A phenylalanine lay among the aliphatic side chains of a helical face on the ParE toxin from Chitinophagaceae, part of the parDE type II toxin-antitoxin system. That face was the site for an antibody Fv. All structures and binding effects here were computed, and only experiments could confirm them.

Target sequence: MQINYTTDAFYALIQLVNYIESKNTQGAGLRWLSRFEKFLERKLKSASQIKLCNNIAFQQLNLRCIYFNEWIVAFSVYEDSVLIEALLHKSRISD

Starting Fv: VH: EVKLVESGGGLVQPGGSLSLSCAASGFAFEFYYMTWVRQPPGKALEWLALIRNIFDDGTTEYSASVKGRFTISRDNSQSILYLQMNALRAEDSATYYCTRLLIVGSPFYYWGQGTTLTVSS VL: DIQMTQSPASLSVSVGETVTITCRATKNVGIYLAWYQQKQGRSPQLLVYAADSLADGVPSRFSGSGSGTQFSLRINSLQSEDFGNYYCQHGYSDIATFGGGTKLEIK

Modelled complex:
């Protein structure tokens, strides 16, 4: 299962990791990124079994959601890959 | 499922040229910096070159040992990293690895098996 | 350019002993230092990143420490599978540099 990102989603990931690094002790962003990548690898093994997002707009776009700490990862599933389309703080979205 | 596969190594005479390839899969190649690292037989690892991602316009850096002789490049549509090596010397004999990194400060998490270059008369 | 000096160059120890390998940088690299293990005939494998964070799957007998210019890798209760070469590497900037390596031999 290949994990792909939209350009906007990947840029958001880079900005988030750099933000965590800048706001916390050195290495915090690297440790967060390591945990995040492991989480994606584990959760997205069975991506097609994951429920659609609770947010109605994301549901209508056929997006599935997984949750890492305070962060929502919204993605779509294709034949041999997933496409991560958004990475956003859960406060930015209503259920 | 991140995979890096180096190829193109072989036997070359001093002063010759050779191009190495690194086939990447399992990740969004265009968003990562890519790096070449080599290891002469029985010697330490040596960082050689880096090429940046699409957000940094594919800009490059080189170690002093290879600057001017080696050129790193990438094909994001095929997810292939290249190293063009010119004016080869005996001390360039090594196993060559490609690696990736996402941000400054990241370690090299994934390594391929390497491809071996021998420069001899 | 930042150079990394690693010591000792080689070390011969018995299973069950504790070893410490050191790495010194010519410039302050913060905590952006990694340690790698390389067994003969194999590719390097990450052990430690960010000076003291263990990579996934690395046994807890390995630990890293240090900041700035001086760093250490400690292996408690050495196992037979721990022999091989060890390298430090700074990631302070886009340019990286490896230490000269430490060959760990089981007595």

The prefixes H: and L: mark the antibody's heavy and light chains, and unprefixed residues belong to the toxin. Numbering is sequential along each chain.

In the starting design, the first baseline, H:Phe31, H:Tyr32 and H:Leu102 gathered around Phe10, with H:Phe55 nearby and H:Arg100 paired with Glu37. The light chain covered a more polar region that included Glu21, Gln26, Arg31 and Lys38.

## Round 1: H:Phe27

The CDR-H1 substitution H:F27L was predicted to be neutral, and the baseline stood. The phenylalanine had only grazed Gln2 and Ile3. With leucine present, the backbones of H:Leu27 and H:Gly26 formed hydrogen bonds to Gln2, but these peripheral bonds apparently added little.

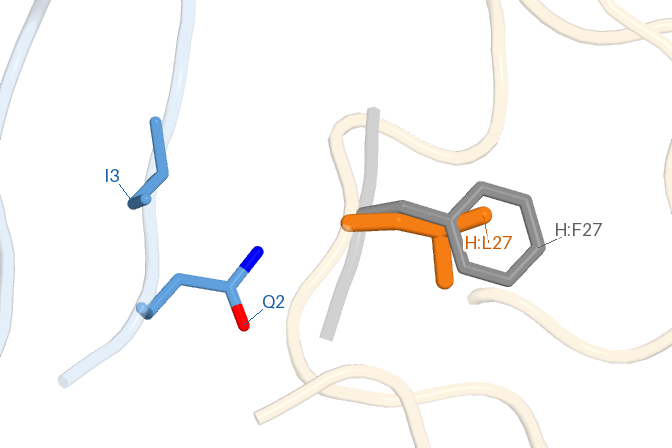
H:F27L beside Gln2 and Ile3, with the old side chain in gray, the new one in orange and target residues in blue. These views use one predicted model apiece and draw its polar contacts as dashes; only those that persist from model to model count as bonds in the text.

## Round 2: L:Asp52

L:D52V, in CDR-L2, ranked level with the baseline and was not kept. The aspartate had brushed Arg31 without forming a salt bridge, and valine made no consistent contact. Elsewhere, H:Phe31 left Tyr5. The lost charge had probably been too loosely engaged to matter.

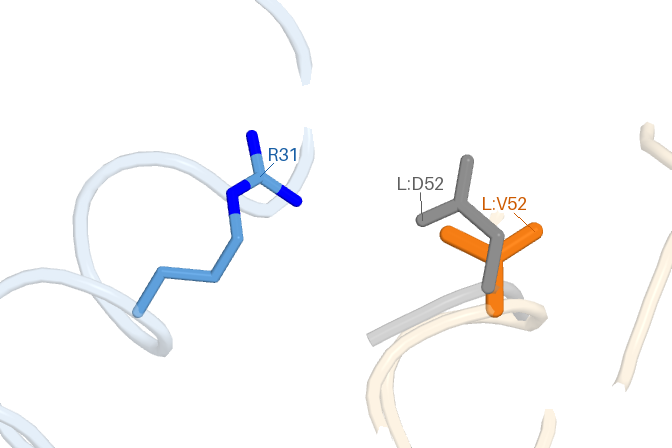
L:D52V near Arg31.

## Round 3: H:Gly105 and L:Tyr32

Together, H:G105I and L:Y32S gave a poorer predicted binder and were dropped. In CDR-H3, isoleucine lay against Glu21 and Leu30, whereas glycine had hardly reached Leu30. In CDR-L1, serine offered a hydrogen bond to Gln26 in place of the tyrosine's bond to Glu21 and its packing on Glu21, Gln26 and Leu30. H:Phe31 also lost Tyr5, and L:Asp56 stopped packing against Lys38. Either substitution could have caused the decline.

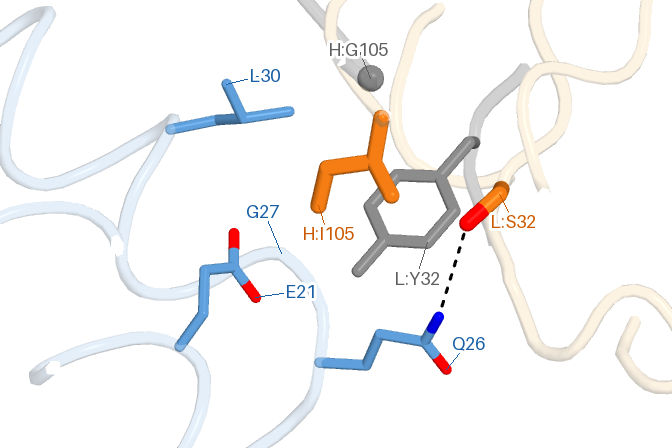
L:Y32S and H:G105I among Glu21, Gln26, Gly27 and Leu30.

## Round 4: L:Tyr49

The framework substitution L:Y49L was computed to be unfavorable and was discarded. Tyrosine had rested on Leu30 and Arg31, and the leucine variant could not be placed reliably on the toxin. A flat ring can cover both an aliphatic side chain and an arginine, which a branched leucine may have been unable to do.

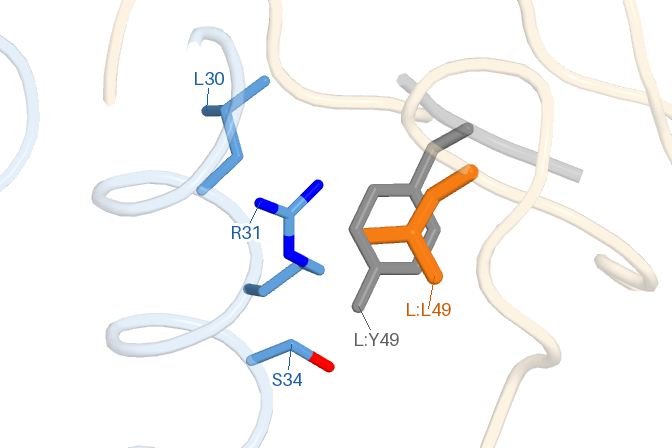
L:Y49L next to Leu30, Arg31 and Ser34.

## Round 5: H:Tyr32

H:Y32F, in CDR-H1, left predicted binding essentially unchanged and was not adopted. Both rings leaned on Phe10, suggesting that the hydroxyl was dispensable for this aromatic contact.

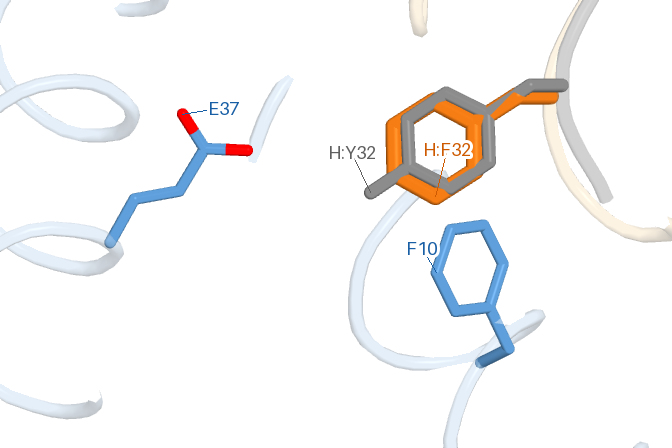
H:Y32F with Phe10 and Glu37.

## Round 6: L:Asp56

L:D56N, in CDR-L2, was also predicted to be neutral, so the aspartate stayed. Asparagine preserved the packing against Lys38 but gave up the salt bridge. Ion pairs at a protein surface compete with water, which may explain why this one counted for little.

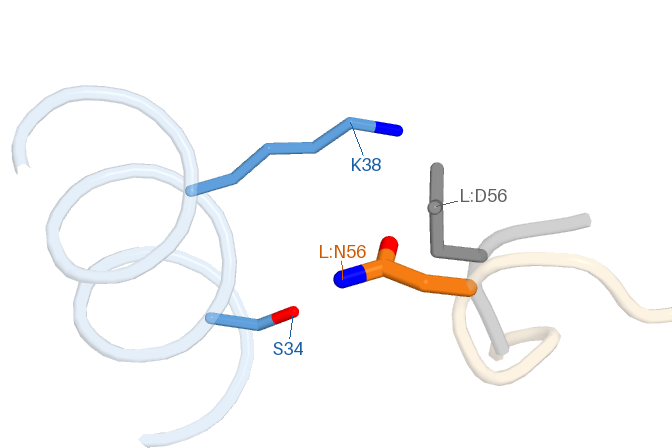
L:D56N near Ser34 and Lys38.

## Round 7: H:Phe55 and H:Leu102

The pair H:F55V and H:L102D was predicted to be strongly deleterious and was rejected. H:Phe55, in CDR-H2, had covered Thr7, Tyr11 and Ile14, while H:Leu102, in CDR-H3, had met Phe10, Ile14 and Leu33. No dependable binding geometry emerged for the variant. Shrinking one hydrophobic side chain and putting a carboxylate against nonpolar residues were both plausible causes, and their effects could not be separated.

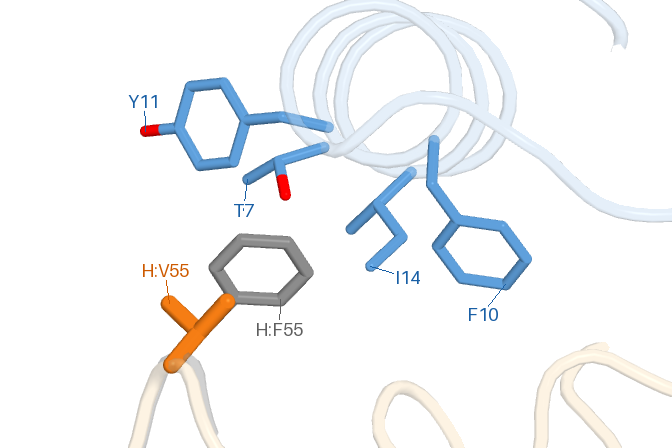
H:F55V laid onto the earlier design's pose, with Thr7, Phe10, Tyr11 and Ile14.

## Round 8: L:Tyr32 and L:Ser53

Combining L:Y32T with L:S53D made no appreciable difference to the ranking, and the starting design remained the baseline. Threonine kept only the Gln26 contact, losing Glu21 and Leu30. In CDR-L2, aspartate formed a salt bridge with Arg31, where serine had simply packed.

The neighbors shifted too. L:Ile31 moved its packing from Gln26 to Gly27 and now bonded to Gln26 backbone to backbone, while L:Tyr49 traded Leu30 for Ser34. Gains and losses may have cancelled across this rearranged surface.

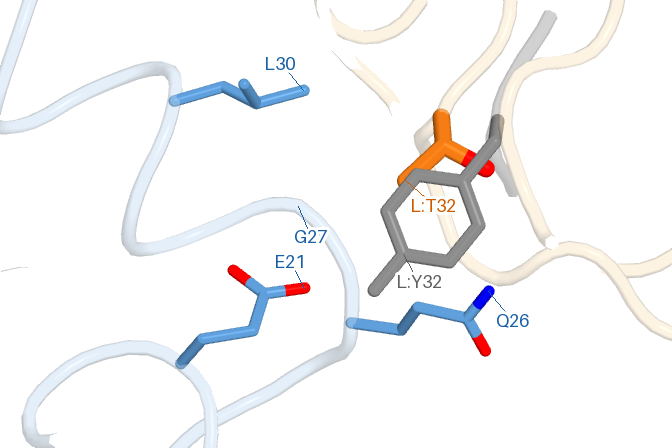
L:Y32T with Glu21, Gln26, Gly27 and Leu30.

## Round 9: H:Ser106 and L:Ile31

H:S106F with L:I31V was computed to be favorable, and the pair entered the baseline. The CDR-H3 serine had scarcely reached Leu30, whereas phenylalanine spread across Val17, Leu30 and Leu33. In CDR-L1, valine retained the isoleucine's packing and backbone hydrogen bond with Gln26.

H:Ile103 and L:Tyr32 gave up Leu30, and H:Phe31 lost Tyr5. Covering three aliphatic residues with a ring was a plausible source of the gain, but neither substitution was tested alone.

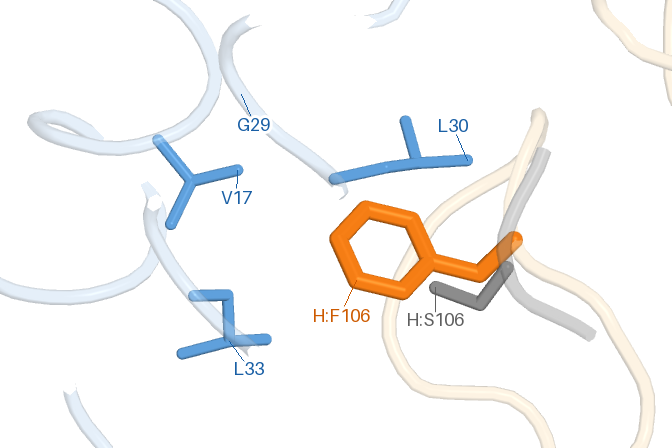
H:S106F with Val17, Gly29, Leu30 and Leu33.

## Round 10: H:Phe55 and H:Leu102

A much poorer predicted binder resulted from H:F55N with H:L102I, and neither was retained. Asparagine only skimmed Thr7, abandoning Tyr11 and Ile14. Isoleucine touched Phe10, Ile14 and Leu33, although the baseline's leucine now met only Phe10, and H:Phe31 regained Tyr5.

As in round 7, losing the H:Phe55 ring accompanied a steep decline. This suggested that the ring mattered, though H:Leu102 had changed both times as well.

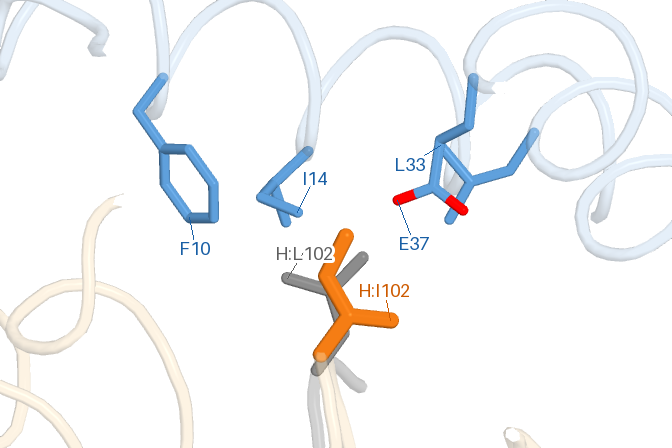
H:L102I with Phe10, Ile14, Leu33 and Glu37.

## Round 11: L:Tyr32

L:Y32H ranked far worse than the baseline and was set aside. Tyrosine had hydrogen-bonded to Glu21 and packed against it and Gln26, while the histidine variant had no well-defined position on the toxin. The shorter ring may have failed to span these partners. Loss of the Glu21 bond was an incomplete explanation, however, since threonine had been tolerated alongside L:S53D in an earlier baseline.

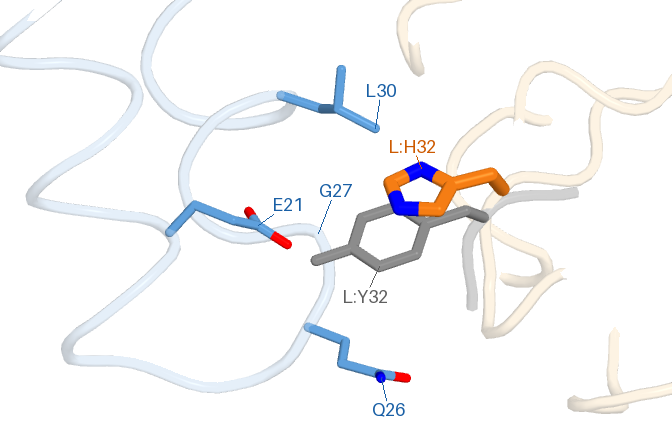
L:Y32H among Glu21, Gln26, Gly27 and Leu30.

## Round 12: L:Tyr49

L:Y49I was predicted to be markedly deleterious, so tyrosine remained. Isoleucine still met Leu30 and Arg31 but could not supply the hydrogen bond that tyrosine made to Ser34 in this baseline. The salt bridge from L:Asp56 to Lys38 also disappeared. New contacts from H:Phe31 to Tyr5 and Thr6, and a backbone bond from H:Phe27 to Gln2, did not compensate. Both aliphatic replacements thus pointed to a preference for tyrosine's ring, its hydroxyl or both.

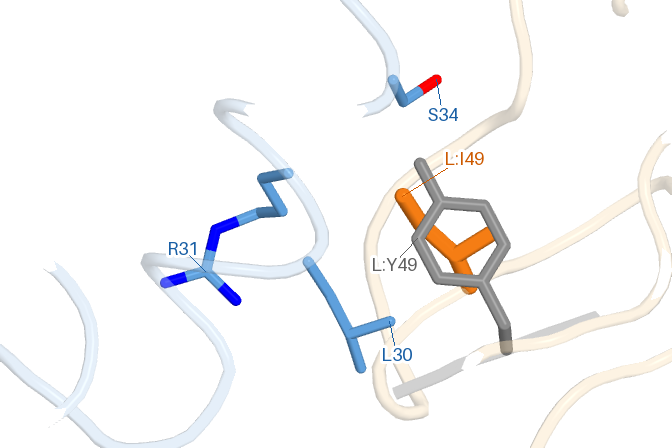
L:Y49I beside Leu30, Arg31 and Ser34.

## Round 13: L:Ser53

On its own, L:S53D was computed to be unfavorable and was not carried forward. Aspartate kept the serine's packing against Arg31 and added a salt bridge, while H:Ile103 picked up Asn18. These contacts did not explain the decline. The cost of stripping water from a carboxylate may have offset the ion pair, which had brought no net gain in round 8 either.

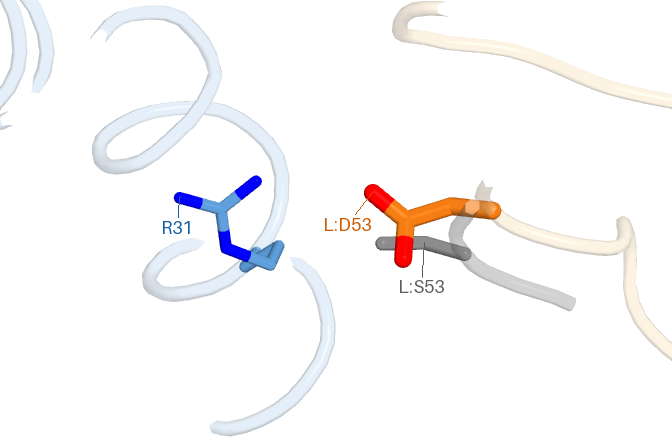
L:S53D facing Arg31.

## Round 14: H:Ile103

The CDR-H3 substitution H:I103L ranked better and joined the baseline. Isoleucine had touched Ile14 and Val17, whereas leucine touched only Ile14, so added contact could not account for the gain. Moving the branch point away from the backbone may have eased the fit of the loop.

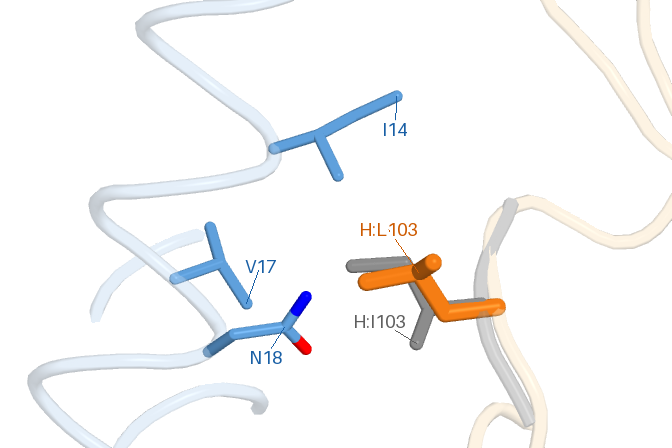
H:I103L with Ile14, Val17 and Asn18.

## Round 15: H:Leu102

H:L102F was predicted to be beneficial and was incorporated into the baseline. Where leucine had reached only Phe10, phenylalanine contacted Phe10, Leu13, Ile14, Val17 and Leu33. The larger ring probably filled this nonpolar surface more completely. Aspartate and isoleucine had been tried here only with the loss of H:Phe55, making this the clearest evidence about the position.

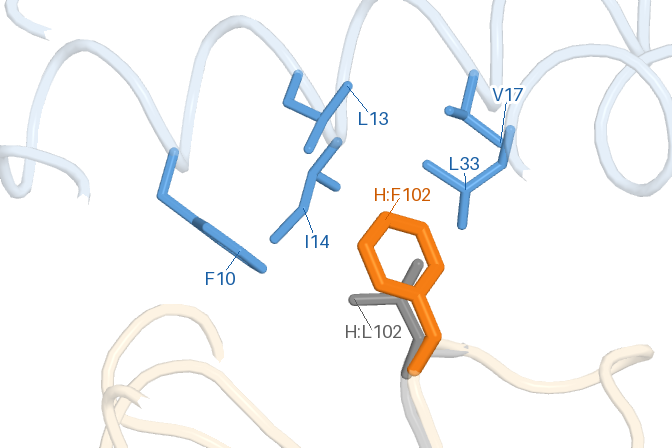
H:L102F among Phe10, Leu13, Ile14, Val17 and Leu33.

## Round 16: L:Val31

L:V31L yielded a poorer predicted binder, and valine was kept. Both residues packed against Gln26 and hydrogen-bonded to it through the backbone, leaving no obvious explanation in the contacts. Valine and the original isoleucine both branch close to the backbone, a shape that may have suited this loop better.

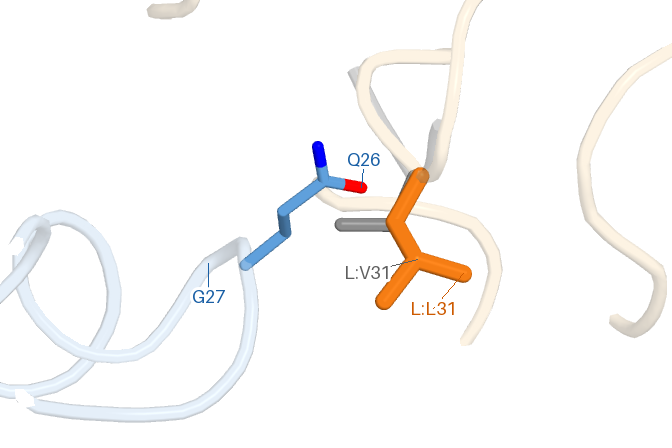
L:V31L beside Gln26 and Gly27.

## What the target wanted

The best design came from round 15 and carried H:L102F, H:I103L, H:S106F and L:I31V. It ranked far better than the start, with a confidently predicted interface.

Final Fv: VH: EVKLVESGGGLVQPGGSLSLSCAASGFAFEFYYMTWVRQPPGKALEWLALIRNIFDDGTTEYSASVKGRFTISRDNSQSILYLQMNALRAEDSATYYCTRLFLVGFPFYYWGQGTTLTVSS VL: DIQMTQSPASLSVSVGETVTITCRATKNVGVYLAWYQQKQGRSPQLLVYAADSLADGVPSRFSGSGSGTQFSLRINSLQSEDFGNYYCQHGYSDIATFGGGTKLEIK

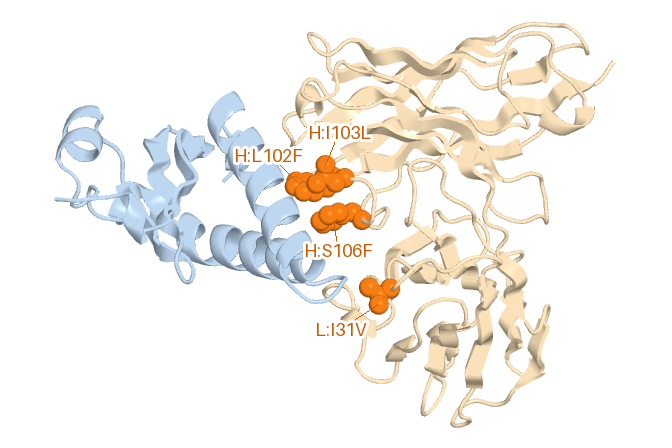
The final complex, with the target in pale blue, the binder in pale orange and side chains that differ from the start as orange spheres.

The predictions favored aromatic coverage of the nonpolar helical face: H:Phe102 against Phe10, Leu13, Ile14, Val17 and Leu33, with leucine beside it at H:103. H:Phe106 over Val17, Leu30 and Leu33, and H:Phe55 over Thr7, Tyr11 and Ile14, fitted this pattern, although their evidence came from paired substitutions. H:Phe31 and either aromatic residue tried at H:32 completed the cover of Phe10.

On the light chain, the predictions favored tyrosine at L:49 against Leu30 and Arg31, tyrosine over histidine at L:32 by Glu21, valine over leucine at L:31 by Gln26, and serine over aspartate at L:53. Peripheral hydrogen bonds and salt bridges offered little predicted benefit. The changes to avoid were aliphatic replacements for L:Tyr49 and those that stripped the ring from H:55 while altering H:102.